# Substitutions in a minibinder against 30S ribosomal protein S21

The binder covered a surface of β-strands and adjoining loops, where aromatic side chains lay among charged ones, on a target annotated as 30S ribosomal protein S21 from Pseudooceanicola batsensis. Nothing was assayed; all structures and effects on binding were predicted by a model.

Target sequence: MAGSENMTGFDQTDIAQSYTAVSGNSVGAGIRLGAGSAEVTATLSLWSGLPGAGGQKLAEGQGRGGARDWLDVFWAPVVTEIGGTFVILMTGDASGDIAGSPSNVYAGGHLFSNAGFQRFPSYDFAFRTFTDPDFKAVPAVPAAPSGLLLLSGVLAGFSTRVRRGAR

Starting binder, 83 residues: MLVESFDDLEVGQSVRDESSNTTIEFKVEEVTDDLVSGRVTRLVTDDDRARAQAEPPWMEIMNSLSDDAVRFKILDDDEDDDE

Backbone model:
Amino acid sequence: MAGSENMTGFDQTDIAQSYTAVSGNSVGAGIRLGAGSAEVTATLSLWSGLPGAGGQKLAEGQGRGGARDWLDVFWAPVVTEIGGTFVILMTGDASGDIAGSPSNVYAGGHLFSNAGFQRFPSYDFAFRTFTDPDFKAVPAVPAAPSGLLLLSGVLAGFSTRVRRGAR
Amino acid sequence: MLVESFDDLEVGQSVRDESSNTTIEFKVEEVTDDLVSGRVTRLVTDDDRARAQAEPPWMEIMNSLSDDAVRFKILDDDEDDDE
């Protein structure tokens, strides 16, 4: 049945899904459009937290899709701390509609919608993430507080903060 | 075969997800109640950011719907030869 799990249309504002990163990078994201959705252009953006709550935009891109499609967007690799919370923010043509579930099927994050990013802890959008297994993060500041030790610690830290806990 | 539930997927299967503007094929590497993940083996998109097609990214699918939003087609190695 098309549209049985439509969560919201793009005619709402401040639409987002948070998630827990299981990899050290992001190269894209996708959302599933609802059965009632027109073919639309949407912008997905990755943020370190909600806008207005200290979050910063890390990447963005545009994609197209129609009813029941995955609308996927790809961007140049950005670093995401494993185990950290990140936010996929969504905007698009008002005739678009986004699929999701009211049953908290993804425990690693929450759906946000309506003015001010109202949190709906029992709801999730249908979404996905893309990572590049070959991406090698380069520290932005080589003189972080303990430069050489930090570089060694960063590699070990990424391994220990690891993928298994985010399943 | 058209997959309608994560319960129909097994590790090691190759699947195809076709949308109007993106086709993704991937090999399933993990299945849980709320997550399918795998390695993308083919990506075709008309997105301006299509440079990801030069090297397939690792794909994690965090699908928040149980059944009726999952429309993967299971690919059999021998089926592609017949088609």

Initially, the binder's fourth strand and preceding loop paired with the backbone of target Phe127, Thr129 and Thr131, while other segments reached target Trp70 and Phe74. Each round altered the best design so far, termed the template, and substitutions were carried forward only where stated.

## Round 1

Asn21Asp/Arg49Ala gave a binder likely on par with the template. Loop residue Asp21 traded a hydrogen bond to target Arg64 for a salt bridge, but lay near the like-charged target Glu39. In the binder helix, Ala49 still packed against target Phe74 while losing a hydrogen bond to it and contact with neighbouring Trp75. Gains and losses may have cancelled in the shifted pose.

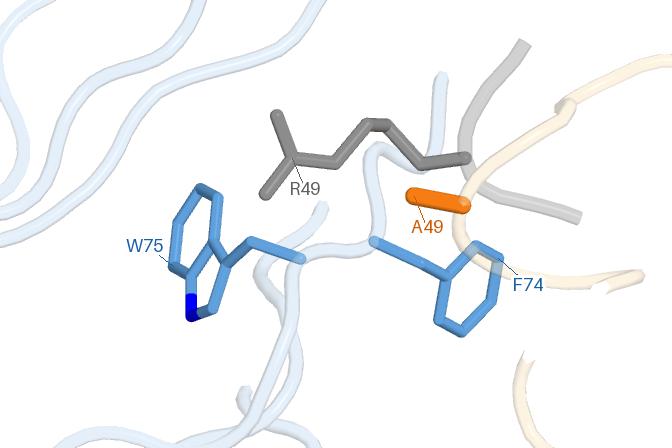
Arg49Ala by target Phe74 and Trp75, with the old binder overlaid on the new pose (old side chain gray, new orange, target blue). These views use one predicted model apiece and draw its polar contacts as dashes; the discussion ignores those that don't recur across predictions.

## Round 2

Pro57Ala/Trp58Ile was predicted to leave binding essentially unchanged. Position 57, in the loop before the fourth strand, remained peripheral. Ile58 packed against target Pro133 instead of Thr131 but kept its backbone hydrogen bond to the latter, an interaction that needs no aromatic ring.

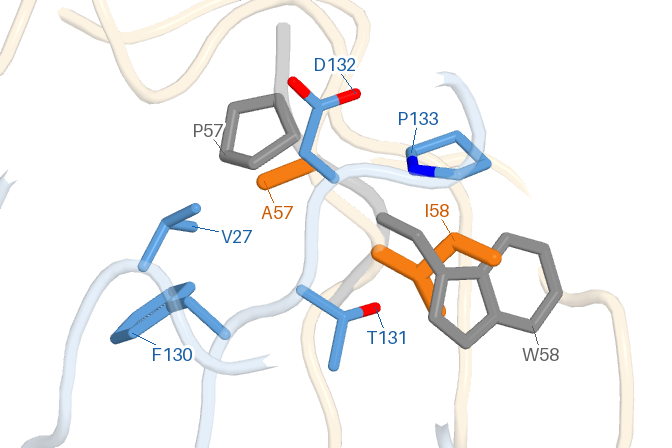
Pro57Ala/Trp58Ile with target Val27 and Phe130 through Pro133.

## Round 3

Carrying Asp47His/Ile61Lys, the modelled complex appeared less stable than the template's. Loop position 47 stayed marginal. In the fourth strand, Ile61 had packed against target Arg128, whereas Lys61 bonded through its backbone to target Thr129 as the binder moved. A positive side chain may be unwelcome beside arginine, although its effect was not isolated.

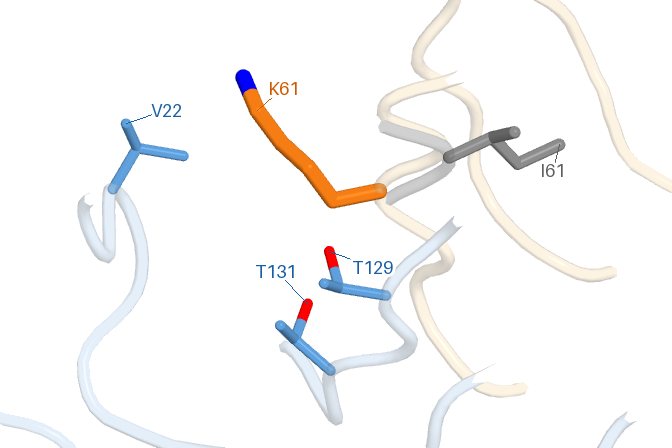
Ile61Lys with target Val22, Thr129 and Thr131, the old binder overlaid on the new pose.

## Round 4

According to the model, Ser20Phe/Pro57Tyr probably did not alter affinity. In its loop, Phe20 lost the serine's side-chain hydrogen bond to target Asp69, kept the backbone one, and lay across target Glu39, Asp69 and Arg64 through Gly66. Covering so polar a patch perhaps offered little net benefit. Binder Tyr57 only grazed the target.

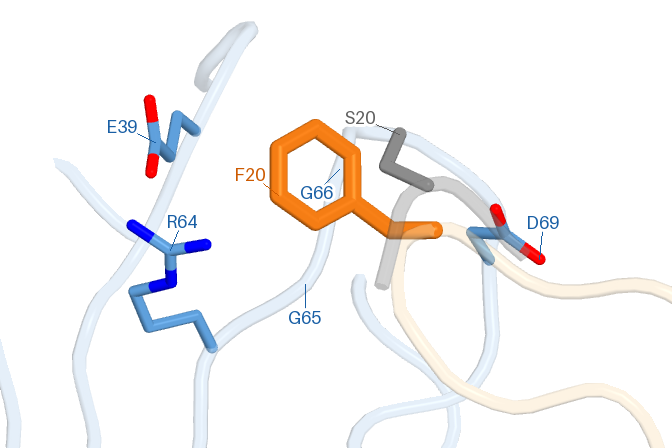
Ser20Phe with target Glu39, Arg64, Gly65, Gly66 and Asp69.

## Round 5

Asp17Asn/Ser20Thr gave a predicted better binder, which became the template. In the first strand, Asp17 had formed a hydrogen bond to target Trp70 and a salt bridge to target Arg128; Asn17 packed against the former and hydrogen-bonded to the latter. A neutral amide may sit more comfortably against tryptophan. Thr20 preserved both bonds to target Asp69 and may also have contributed.

Elsewhere, binder Asp67 gained a salt bridge to target Arg32. The strand pairing also lay in a new register, offset by two residues, with binder Glu60 and Met62 opposite target Thr131 and Thr129.

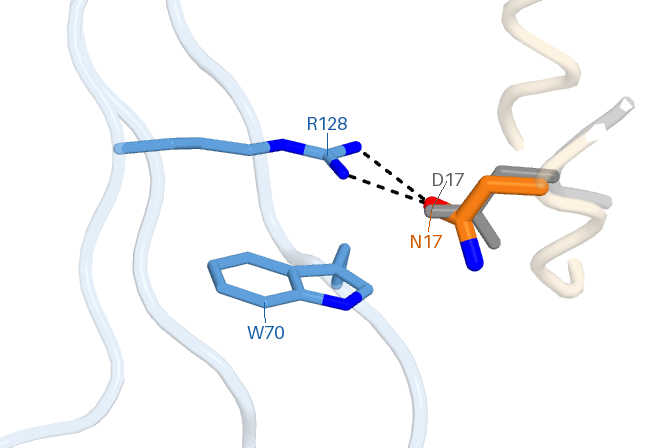
Asp17Asn with target Trp70 and Arg128.

## Round 6

Glu60Val/Ile61Phe made no clear difference to computed binding. The fourth strand slid, so that Val60 took over the packing of Ile61 against target Arg128 and Phe130, while Phe61 met target Val22 and Thr131. One branched hydrophobic residue apparently stood in for another.

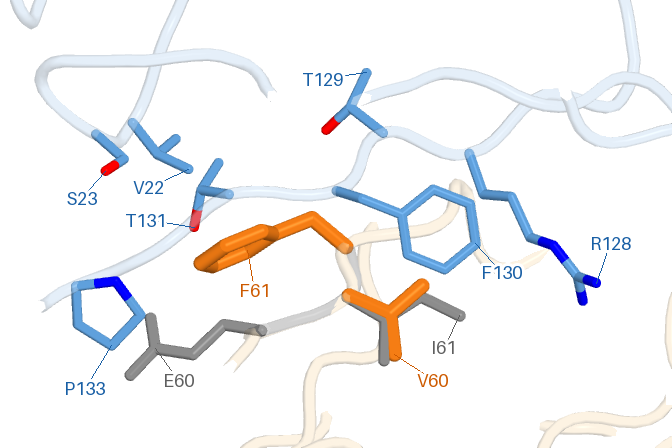
Glu60Val/Ile61Phe with target Val22, Ser23, Arg128 through Thr131, and Pro133.

## Round 7

With Asn63Asp/Ser66Lys, the predicted complex appeared as stable as the template's. Strand position 63 lost its packing against target Arg128, and loop position 66 left target Asp124. The repositioned binder brought its Ser64 against target Ala126, but the contacts did not clearly explain why the losses were tolerated.

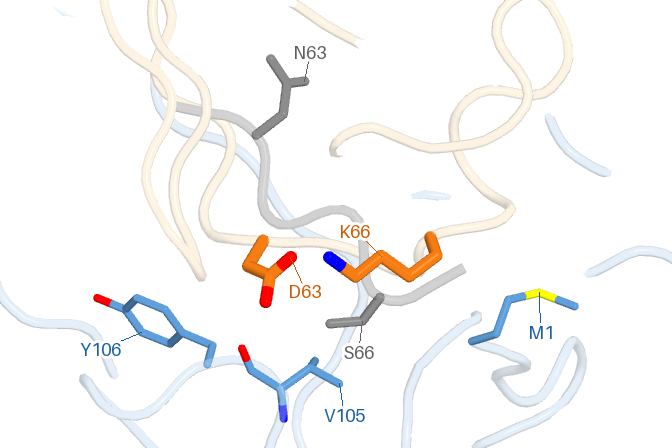
Asn63Asp/Ser66Lys with target Met1, Val105 and Tyr106, the old binder overlaid on the new pose.

## Round 8

In the model, Ser19Arg/Met59Ile probably lowered affinity. Both positions lay in loops. Arg19 added a salt bridge to target Asp72 but approached the positive target Arg128. Met59 had spanned target Val27, Phe74 and Phe130, whereas the shorter Ile59 packed against target Arg128 and Phe130 in an altered pose. Repulsion, lost reach or both could have been responsible.

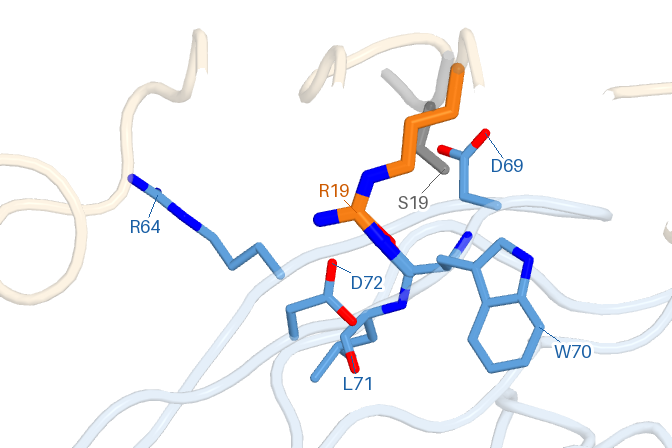
Ser19Arg with target Arg64 and Asp69 through Asp72.

## Round 9

Ser66Asp/Asp67Asn yielded a binder expected to match the template. The loop after the fourth strand gave up its packing against target Asp124 and its salt bridge to target Arg32, moving toward the target's N-terminus as the pose changed. Neither interaction therefore seemed essential.

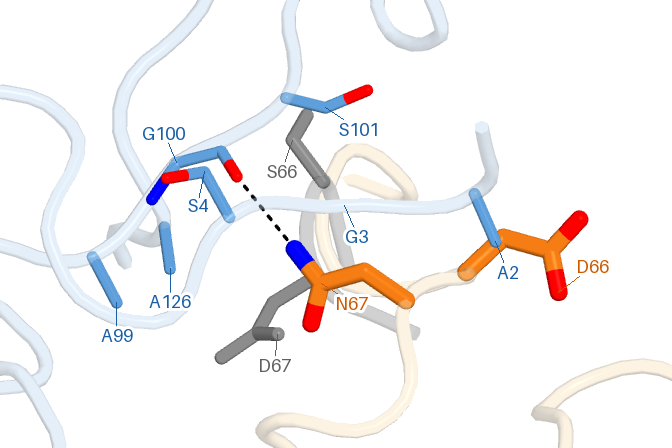
Ser66Asp/Asp67Asn with target Ala2 through Ser4, Ala99 through Ser101, and Ala126.

## Round 10

Ala54Pro/Asp68His neither helped nor hurt predicted binding appreciably. Loop position 54 made no persistent contact before or after, and His68, also in a loop, merely brushed target Gly3, Ser4 and Arg32. Their peripheral placement may explain the tolerance, although the binder did shift.

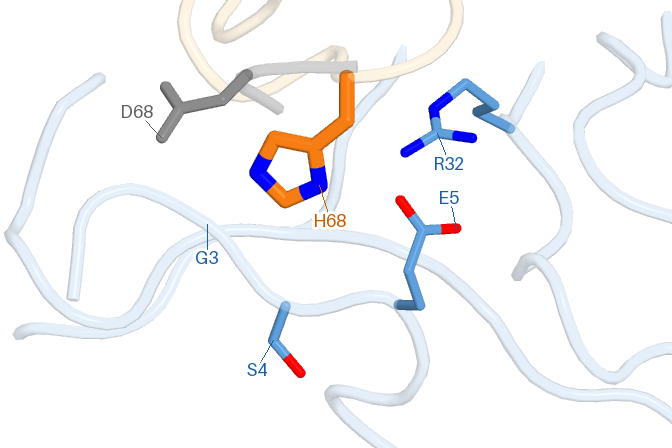
Asp68His with target Gly3 through Glu5 and Arg32, the old binder overlaid on the new pose.

## Round 11

Bearing Asn17Leu/Asp34Glu, the computed complex appeared less stable than the template's. Leu17, lacking a polar side chain, lost the hydrogen bond to target Arg128 and also left target Trp70. Loop residue Glu34 lost the packing against target Tyr106 and the bond to the backbone of adjacent Ala107, perhaps because it was too long. Either substitution could have caused the accompanying displacement.

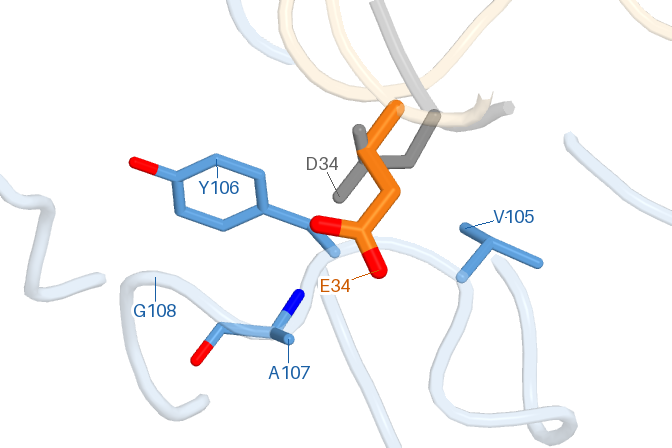
Asp34Glu with target Val105 through Gly108.

## Round 12

Per the model, Asp68Ser/Phe72Ala probably reduced affinity. Ser68 settled against target Met1, while Ala72, in the fifth strand, lost the phenylalanine's light contact with target Trp70, and the pose moved. These small local changes explained little; the ring may also have supported the binder's own fold.

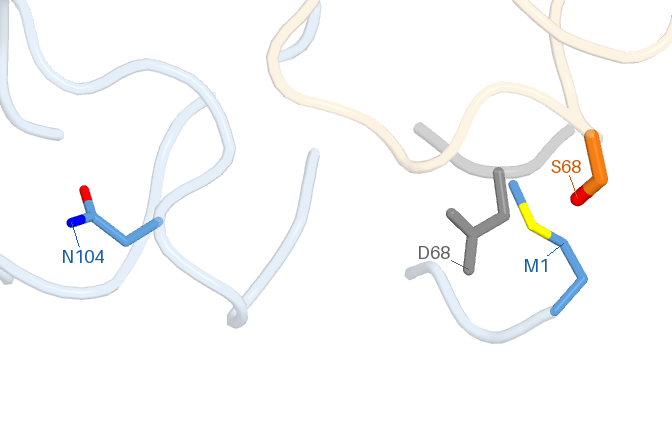
Asp68Ser with target Met1 and Asn104.

## Round 13

Thr20Lys/Arg39Trp produced a predicted poorer binder than the template. Lys20 kept only the backbone bond to target Asp69, and Trp39, in the third strand, packed against target Pro133 as the binder shifted. Phe20 had lost the same side-chain bond without evident cost in round 4, so the missing hydroxyl alone was an unconvincing explanation.

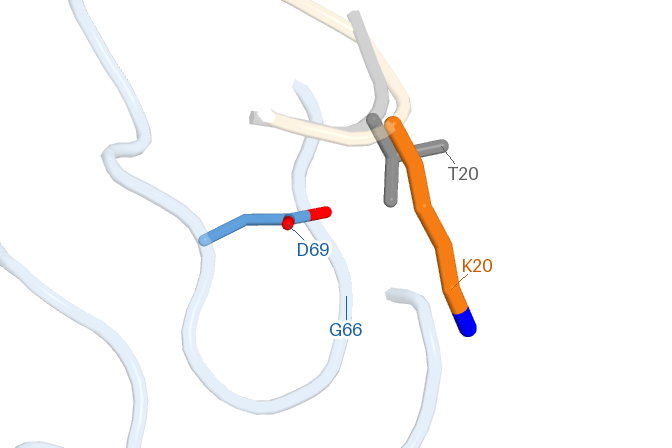
Thr20Lys with target Gly66 and Asp69.

## Round 14

Gln53Tyr/Leu65Ile was predicted to help binding, and both substitutions joined the template. In the helix, Gln53 had skimmed target Phe74, whereas Tyr53 lightly met target Trp75, Pro77 and Asp132. Loop position 65 made no lasting contact in either form. The benefit was possibly indirect, since binder Asn63 gained packing against target Trp70, but the substituted residues' own contacts did not account for it.

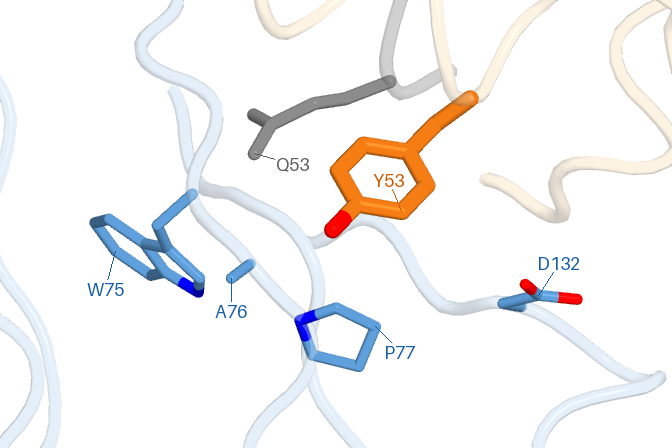
Gln53Tyr with target Trp75 through Pro77 and Asp132, the old binder overlaid on the new pose.

## Round 15

With Trp58Leu/Ser66Asn, the modelled complex appeared less stable than the template's. Both loop positions had been marginal. Leu58 now formed a backbone bond with target Thr131, and Asn66 lay clear of the target. Binder Asn17 and Asn63 both lost their packing against target Trp70, which may have outweighed the new bond.

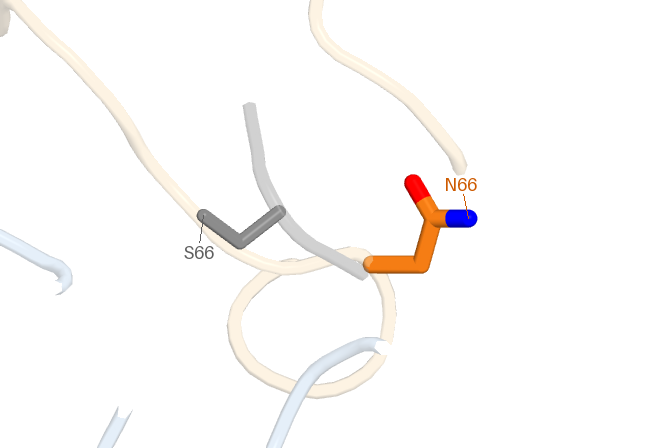
Ser66Asn, with the old binder overlaid on the new pose and no target residue near enough to draw.

## Round 16

By the model's estimate, Asp33Ile/Phe72Leu probably lowered affinity greatly. In the template, loop residue Asp33 had made no consistent contact, while Phe72 packed against target Trp70. The variant could not be placed reliably on the target, so its contacts were unknown. Loss of the ring would agree with round 12, but a hydrophobic residue at position 33 might also have disturbed the binder.

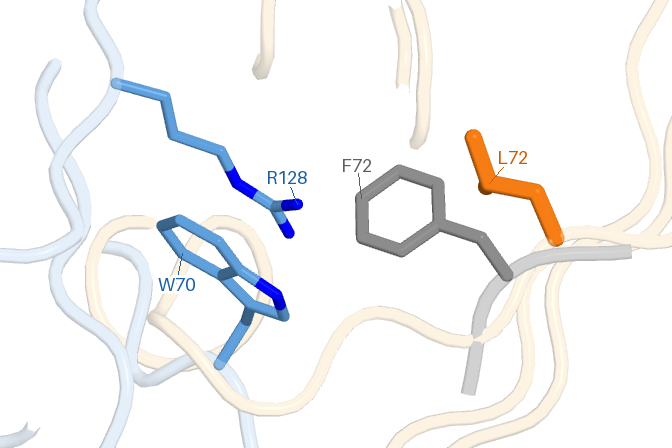
Phe72Leu with target Trp70 and Arg128, the variant overlaid on the earlier design's pose.

## Round 17

Asn17Ser/Asn63Arg gave a binder expected to be poorer than the template. The smaller Ser17 still hydrogen-bonded to target Arg128 but no longer packed against target Trp70. Asn63 had engaged both, whereas Arg63 engaged neither, possibly repelled by the target arginine. The binder shifted, and its Asp34 and Leu35 left target Tyr106.

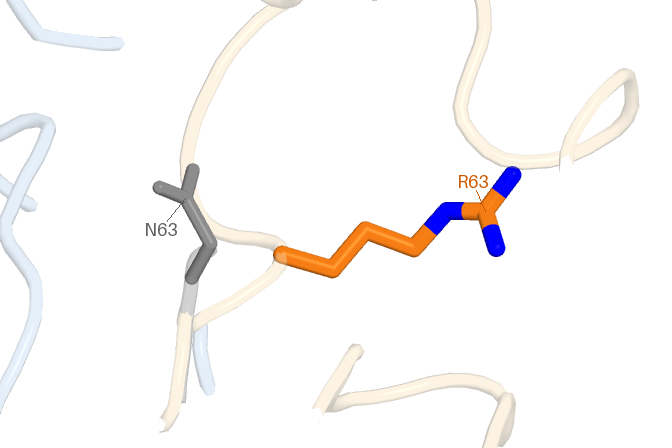
Asn63Arg, with the old binder overlaid on the new pose and no target residue near enough to draw.

## Final design and preferences of the target

The best design carried Asp17Asn/Ser20Thr/Gln53Tyr/Leu65Ile from rounds 5 and 14. It was predicted to be a far better binder than the starting design, and its interface was modelled with confidence.

Final sequence: MLVESFDDLEVGQSVRNESTNTTIEFKVEEVTDDLVSGRVTRLVTDDDRARAYAEPPWMEIMNSISDDAVRFKILDDDEDDDE

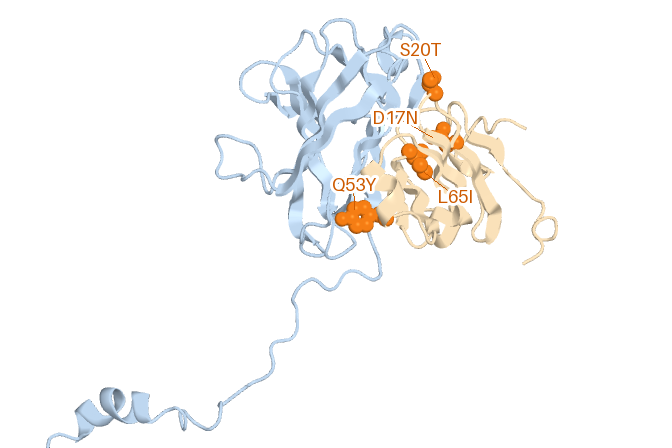
The final complex, with the target pale blue, the binder pale orange and side chains that differ from the start as orange spheres.

The predictions favored a binder strand paired with the target's backbone, with binder Glu60, Met62 and Ser64 opposite target Thr131, Thr129 and Phe127. Hydrophobic side chains accompanied it: binder Ile24, Met59 and Ile61 covered target Phe130, and binder Leu43, Ala50 and Met59 covered target Phe74. Binder Asp34 and Leu35 held target Tyr106.

Around target Trp70 and Arg128, the favored arrangement placed neutral amides, able both to pack and to hydrogen-bond, at binder positions 17 and 63, with an aromatic ring at 72. Small hydroxyl residues at binder positions 19 and 20, together with binder Arg71, engaged target Asp69. Binder positions 54, 57 and 67 tolerated the changes tried.

Designs were disfavored when they added positive charge at binder positions near target Arg128 (19, 61 and 63), replaced binder Asn17 with leucine or serine, or removed the ring of binder Phe72. Because substitutions always came in pairs, these preferences remained inferences from the predicted complexes.